The binder covered a largely helical surface of a STAS domain-containing protein from Planctomycetia. That surface ran from an exposed phenylalanine, across a stretch of small and hydrophobic side chains, to a cluster of arginines.

Target sequence: MLNFTTSETGGVMIVSFEAVEEENLDWQFSRRDWLYKTIESREDGRFALDLTDVGYLASSEIGFLVTVKRRIDRRKGQLVLYGVAPYVLDIFRTMNLHKILEVADTRTAALARLRT

Starting sequence of the 89-residue minibinder: MSAREEVARQLRLAEFALEEAVGEPDFFDALEALVDIIDLVERGGSSEEMRRLIQRAKRKVRGRIGRMSPARRIVYRHLERAADAVERL

Backbone model:
Amino acid sequence: MLNFTTSETGGVMIVSFEAVEEENLDWQFSRRDWLYKTIESREDGRFALDLTDVGYLASSEIGFLVTVKRRIDRRKGQLVLYGVAPYVLDIFRTMNLHKILEVADTRTAALARLRT
Amino acid sequence: MSAREEVARQLRLAEFALEEAVGEPDFFDALEALVDIIDLVERGGSSEEMRRLIQRAKRKVRGRIGRMSPARRIVYRHLERAADAVERL
């Protein structure tokens, strides 16, 4: 499962992910629901997803990231991912998600793409 | 819990279940249909609009063949519960 923490830098909300051994689906639902509500509270929101500590994604976690993108798009926001391991990038390419999920090479590059 | 709150809860549970099906055919169409309904409910849309969009989402989740994966069956069940709750608005 993925847990996350949030922080803010220069008007960008950073969502920093980590893999956890949690098996409680109610907890996972509540965490995802909290993030979706946070996204929806920000018209034109700018988000960076930090995947530095994530070496693997299960299918539901990929589905979660796609849902995050869709919710941001409906609020006319922007999303960039960074810290994406080569194995995870290969998964994105195999699933044709590289056209949906914008990935930057570094945190600095991600933040530069999100400035307004 | 009010009927409106129950509609919203069942739709978010359907979305959570759908995330397991990300690699399946028509996943993006089903997700788009679900996100549309969730947005409608949050904006205070009419029960008639909710009913129409829920039925559309059920068709997208069921697909053309009529066989559903375990994840899709869970999504479908939550959509049925959402539809039932809409009738109580």
């Amino acid at each position: 499962m993925l847990n996350f923490t949030t922080s803010e830098t220069g008007g960008v909300m950073i969502v920093s992910f980590e893999a956890v051994e949690e098996e409680n689906l109610d907890w996972q639902f509540s965490r995802r629901d909290w993030l979706y509500k946070t996204i929806e509270s920000r018209e034109d929101g700018r988000f960076a997803l930090d995947l530095t500590d994530v070496g693997y994604l299960a299918s539901s976690e990929i589905g979660f990231l796609v849902t995050v993108k869709r919710r941001i798009d409906r609020r006319k926001g922007q999303l960039v991912l960074y810290g994406v391991a080569p194995y995870v990038l290969d998964i994105f390419r195999t699933m044709n998600l590289h056209k949906i999920l914008e990935v930057a090479d570094t945190r600095t590059a991600a933040l530069a793409r999100l400035r307004t | 819990m009010s009927a409106r709150e129950e509609v919203a809860r069942q739709l978010r549970l359907a979305e959570f279940a759908l995330e397991e099906a990300v690699g399946e055919p028509d996943f993006f169409d089903a997700l788009e249909a679900l996100v549309d309904i969730i947005d409608l409910v949050e904006r205070g849309g009419s029960s008639e609009e909710m009913r129409r969009l829920i039925q559309r989402a059920k068709r997208k989740v069921r697909g053309r063949i009529g066989r559903m994966s375990p994840a899709r069956r869970i999504v479908y069940r939550h959509l049925e519960r959402a539809a039932d709750a809409v009738e109580r608005l």

Binder helix 1 lay against target F29, R32 and T67, and the loop after it reached target I62 and M95. Binder helix 2 ran from target V66, L97 and I100 toward R70, R71, R74 and R75. All structures and binding changes described here were computed, not observed. Each design was made from the parent sequence, meaning the best one up to that point, and compared with it.

The R73→E variant was predicted to bind about as tightly as the parent sequence, which stayed in place. Binder position 73 sat on helix 4, where neither arginine nor glutamate made lasting contact with the target. The charge reversal was probably too remote to matter.

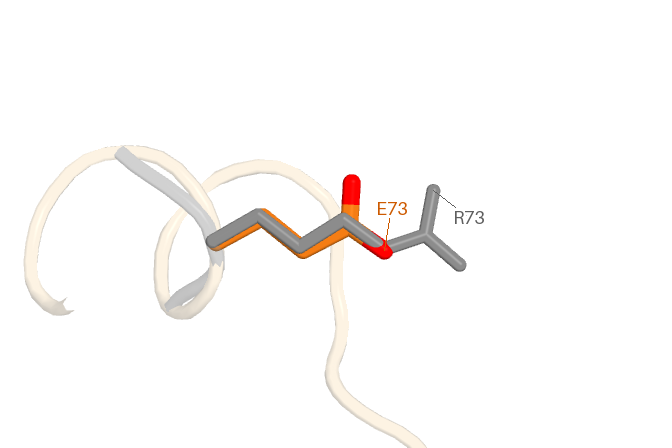
Close-up of R73→E, with the old side chain gray and the new one orange; target residues, blue in close-ups, are too distant to appear here. In every panel, a dashed line is a polar contact in that particular model; the description keeps to bonds found in a majority of the models.

With I38→Y, the modelled complex was far less stable, and the mutation was dropped. On binder helix 2, isoleucine had rested against target R71, whereas tyrosine only grazed target E40 and R71. Binder E19 also lost its hydrogen bond to target T67. The long aromatic side chain may have fitted poorly against the arginine and shifted the binder.

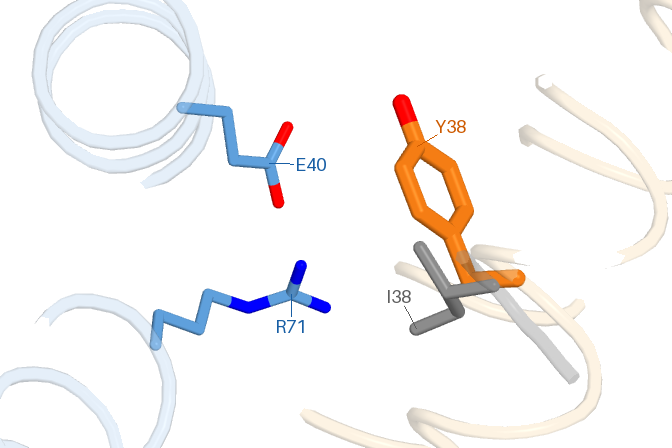
I38→Y beside target E40 and R71.

Incorporating F16→V sharply reduced predicted affinity, so phenylalanine stayed. From binder helix 1, its ring had touched target L25, Q28, F29 and R32, while valine reached only F29 and R32. The hydrogen bonds from binder E19 to target Y36 and T67 disappeared too. A small branched side chain apparently could not span this patch as the ring had.

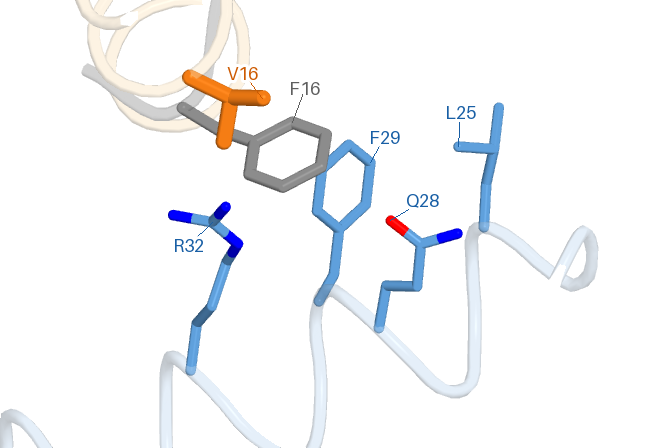
F16→V with target L25, Q28, F29 and R32.

The L31→M variant was predicted to bind less tightly than the parent sequence and was set aside. Leucine on binder helix 2 had packed against target V66 and T67, but methionine merely brushed target T67 and R70. Both side chains are hydrophobic, which suggested that leucine's compact, branched shape mattered here.

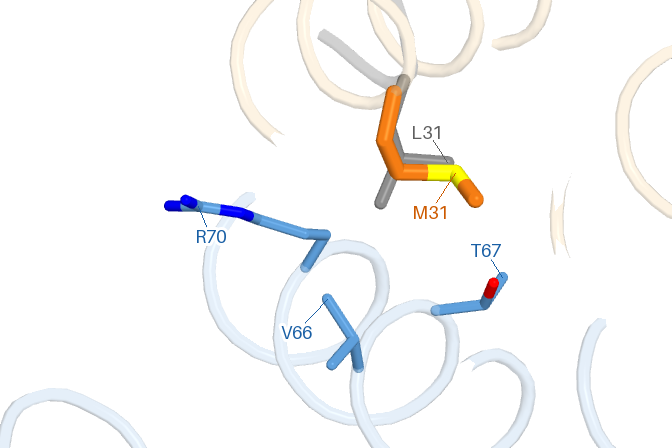
L31→M with target V66, T67 and R70.

When the binder acquired V22→L, the computed complex became less stable, and valine was retained. Either residue, in the loop after binder helix 1, touched target S59, I62, G63 and M95, so the local contacts did not explain the result. Farther away, the salt bridges from binder E32 to target R74 and from binder E42 to target R75 were lost, perhaps because the added bulk changed how the binder sat.

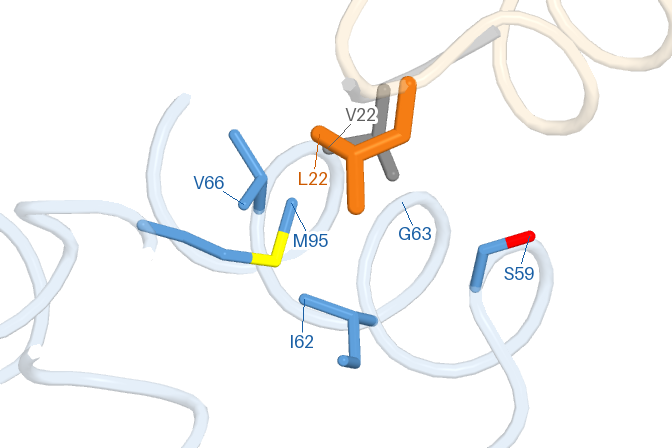
V22→L among target S59, I62, G63, V66 and M95.

Introducing D39→T greatly lowered predicted affinity, and the parent sequence was unchanged. Aspartate on binder helix 2 had lain against target R74 and formed a salt bridge with it, while neutral threonine hardly reached that arginine. Binder E19 also lost its hydrogen bonds to target Y36 and T67. Removing a negative charge beside the arginine cluster was a likely cause.

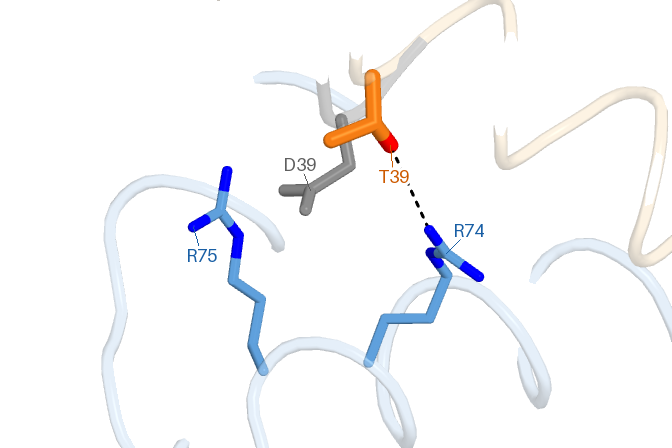
D39→T near target R74 and R75.

The E32→R variant was expected to bind far less tightly than the parent sequence and was discarded. Glutamate on binder helix 2 had formed salt bridges with target R70 and R74. The variant could not be placed reliably on the target, so its contacts were unknown, but repulsion between the new arginine and those of the target was a plausible explanation.

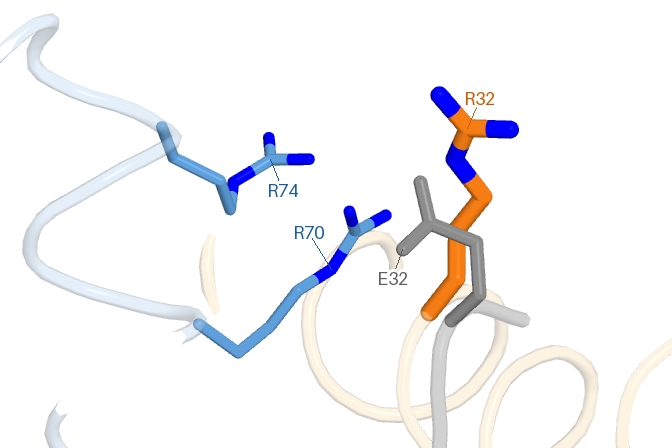
E32→R with target R70 and R74.

With E32→D, the modelled complex was more stable, and this design became the parent sequence. Aspartate kept the salt bridge to target R70, though not the one to R74, and binder F28 gained contact with target R70. Binder R43 no longer sat near the like charge of target R74, while binder E42 lost its bridge to target R75. These mixed changes did not clearly explain the gain. Taken with the arginine variant, the result suggested that position 32 needed a negative charge and that a shorter side chain fitted better.

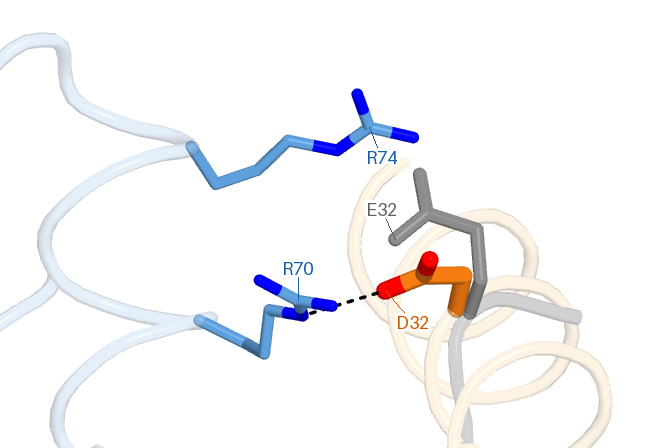
E32→D with target R70 and R74.

Incorporating E19→K into the new parent sequence cut predicted affinity severely, and it was not kept. Glutamate on binder helix 1 had formed a salt bridge with target R32, hydrogen-bonded to target Y36 and T67, and packed against target G63, F64 and T67. No dependable binding arrangement emerged for the lysine variant. Lysine's charged amine cannot accept hydrogen bonds, and it probably also repelled target R32.

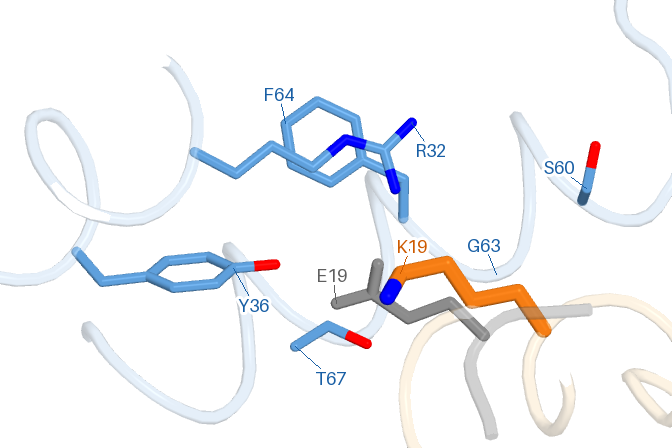
E19→K among target R32, Y36, S60, G63, F64 and T67.

The L13→A variant was predicted to bind less tightly than the parent sequence, so leucine remained. Alanine on binder helix 1 still touched target F29, as leucine had. However, binder R12 lost contact with that ring, and binder E19 lost its hydrogen bonds to target Y36 and T67. Leucine's larger hydrophobic surface may have helped seat the helix.

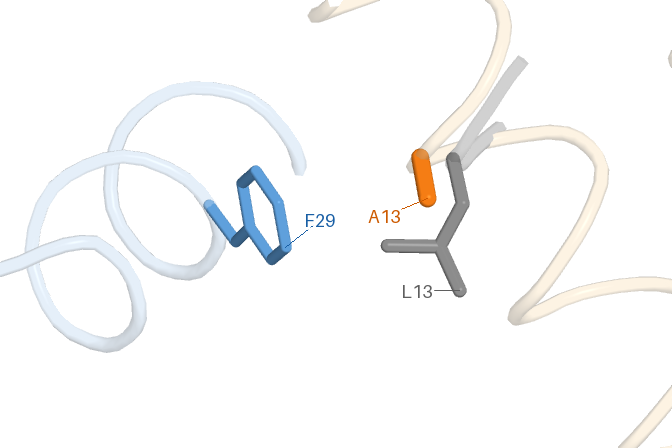
L13→A beside target F29.

When the binder acquired D36→G, the computed complex was about as stable as before, and the parent sequence stood. Aspartate on binder helix 2 had formed a salt bridge with target R74, which glycine scarcely contacted, while binder V35 gained packing against target R71. The bridge appeared dispensable, possibly because other binder acids lay nearby or because the new packing compensated.

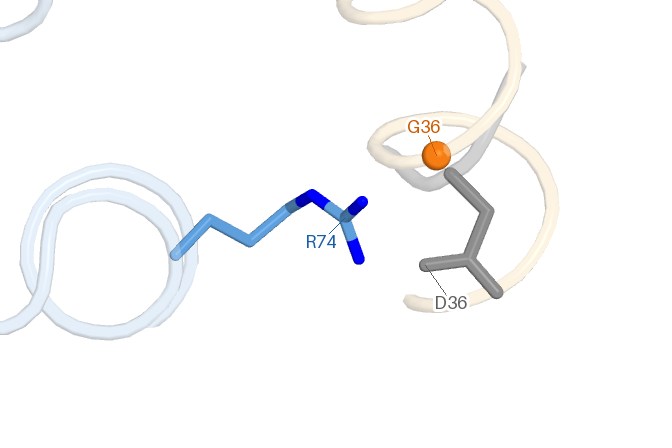
D36→G beside target R74.

Introducing R12→D reduced predicted affinity, and the mutation was dropped. Arginine on binder helix 1 had lain against target F29 and paired with target D33, despite the nearby positive charge of target K37. Aspartate only skimmed F29, and binder E19 lost its hydrogen bonds to target Y36 and T67. The short acid seemed to lack both the reach and the charge for this site.

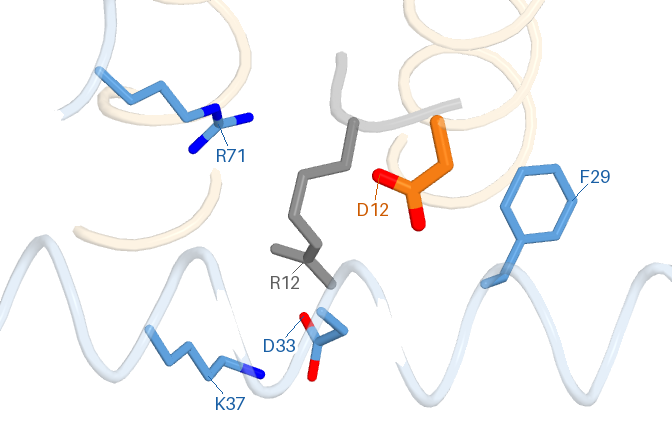
R12→D with target F29, D33, K37 and R71.

The E42→R variant was expected to bind less tightly than the parent sequence and was not carried forward. Glutamate on binder helix 2 had sat near the like charge of target E40. Arginine turned that into a salt bridge, but came close to the positive charge of target R75, and binder E19 lost its hydrogen bonds to target Y36 and T67. With both charges present on this part of the target, the reversal apparently traded one repulsion for another.

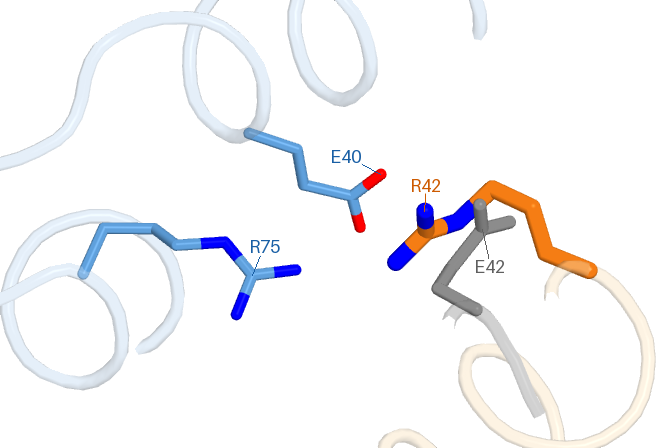
E42→R with target E40 and R75.

With F27→Q, the modelled complex was far less stable, so phenylalanine was retained. On binder helix 2 it had only grazed target V66, and glutamine made no lasting target contact, a difference too small to explain the loss. Binder V22, however, came away from target G63 and M95, and binder F28 from target R70. The ring may have supported the binder's own loop and helix, holding those neighbours in position.

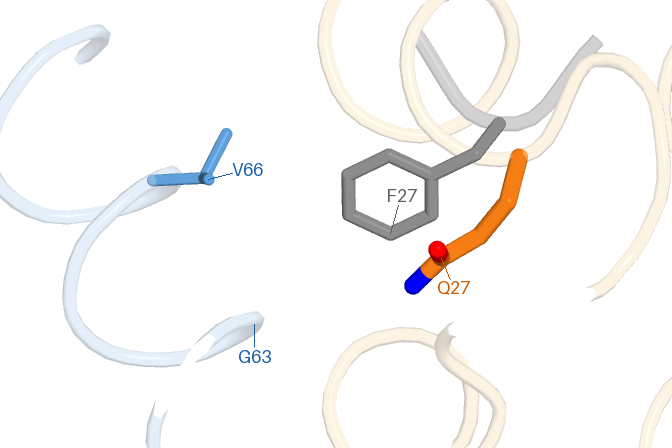
F27→Q near target G63 and V66.

Incorporating F28→L boosted predicted affinity, and this design, which also carried D32, became the parent sequence. Phenylalanine on binder helix 2 had touched target V66, R70, L97 and I100. Leucine kept only I100, while binder F16 regained contact with target L25. The reduced local contact did not account for the improvement, although a smaller hydrophobic side chain might have let the rest of the interface settle more comfortably.

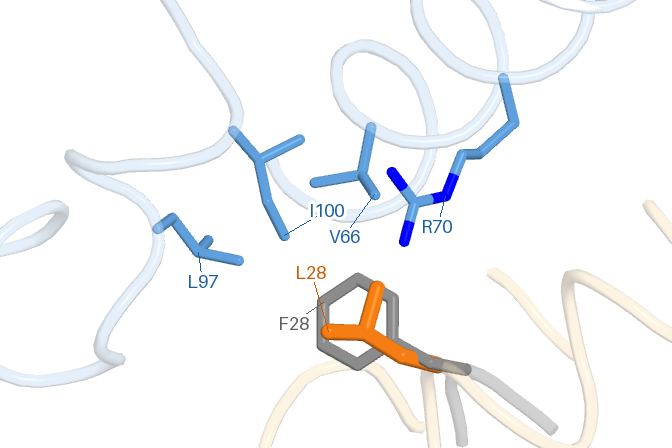
F28→L among target V66, R70, L97 and I100.

The R12→E variant was predicted to bind less tightly than this parent sequence and was set aside. Binder R12 had packed against target F29 and D33 and formed a salt bridge with D33. Glutamate kept the F29 contact and paired with target K37, but placed its negative charge beside D33. As with aspartate, the result suggested that complementing target D33 mattered more than complementing K37.

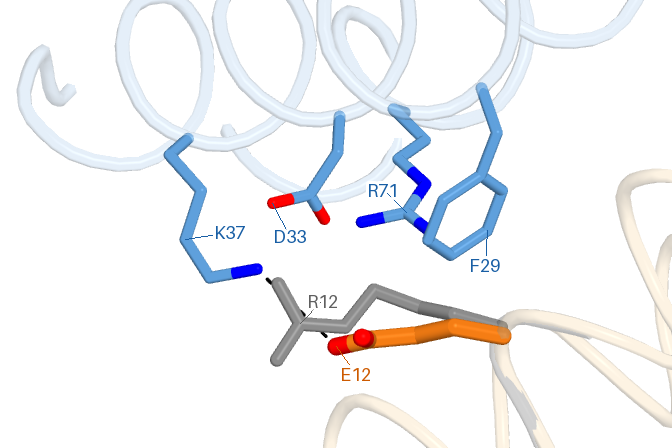
R12→E with target F29, D33, K37 and R71.

When the binder acquired F16→E, the computed complex became far less stable, and the parent sequence was kept. Phenylalanine had covered target L25, Q28, F29 and R32, whereas glutamate made only glancing contact with F29 and R32 and formed no salt bridge with the arginine. Binder L13 also came away from target F29. Together with the valine variant, this pointed to a need for a broad nonpolar surface at position 16.

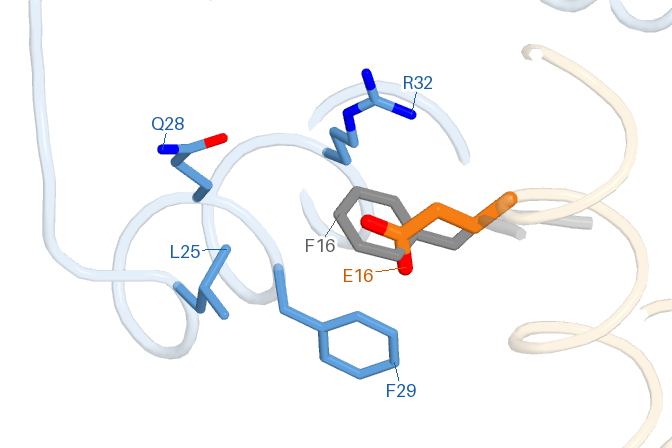
F16→E with target L25, Q28, F29 and R32.

The best design overall was E32→D/F28→L. It was predicted to bind far better than the starting sequence, and its interface was modelled with confidence. In that model, binder D32 paired with target R74 as well as R70, and binder E42 again paired with target R75.

Final sequence: MSAREEVARQLRLAEFALEEAVGEPDFLDALDALVDIIDLVERGGSSEEMRRLIQRAKRKVRGRIGRMSPARRIVYRHLERAADAVERL

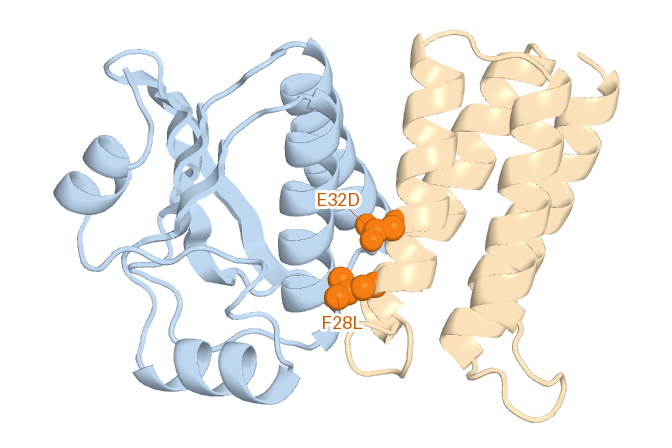
The whole final complex, with the target pale blue, the binder pale orange and the side chains of E32→D/F28→L as orange spheres.

On binder helix 1, the predictions favored a large aromatic residue at position 16 over target L25, Q28, F29 and R32, with leucine at 13 against target F29. They also favored arginine at 12 opposite target D33, and glutamate at 19 to engage target R32, Y36 and T67. Many designs with weaker predicted binding lost hydrogen bonds from that glutamate, even when the mutation lay elsewhere.

In the binder's loop and helix 2, the predictions favored compact, branched hydrophobic residues: valine at 22, leucine at 28 and 31, and isoleucine at 38. Phenylalanine at 27 was worth keeping despite its modest contact with the target. Facing the target's arginine cluster, the preferred residues were aspartate at 32 and 39 and glutamate at 42, although D39 showed no steady contact in the final model. Binder positions 36 and 73 tolerated the mutations tried.

The changes to avoid, by these predictions, were positive charge at binder positions 19, 32 or 42, acids at 12, smaller or polar replacements for L13, F16 and F27, and longer or bulkier side chains at 22, 31 and 38.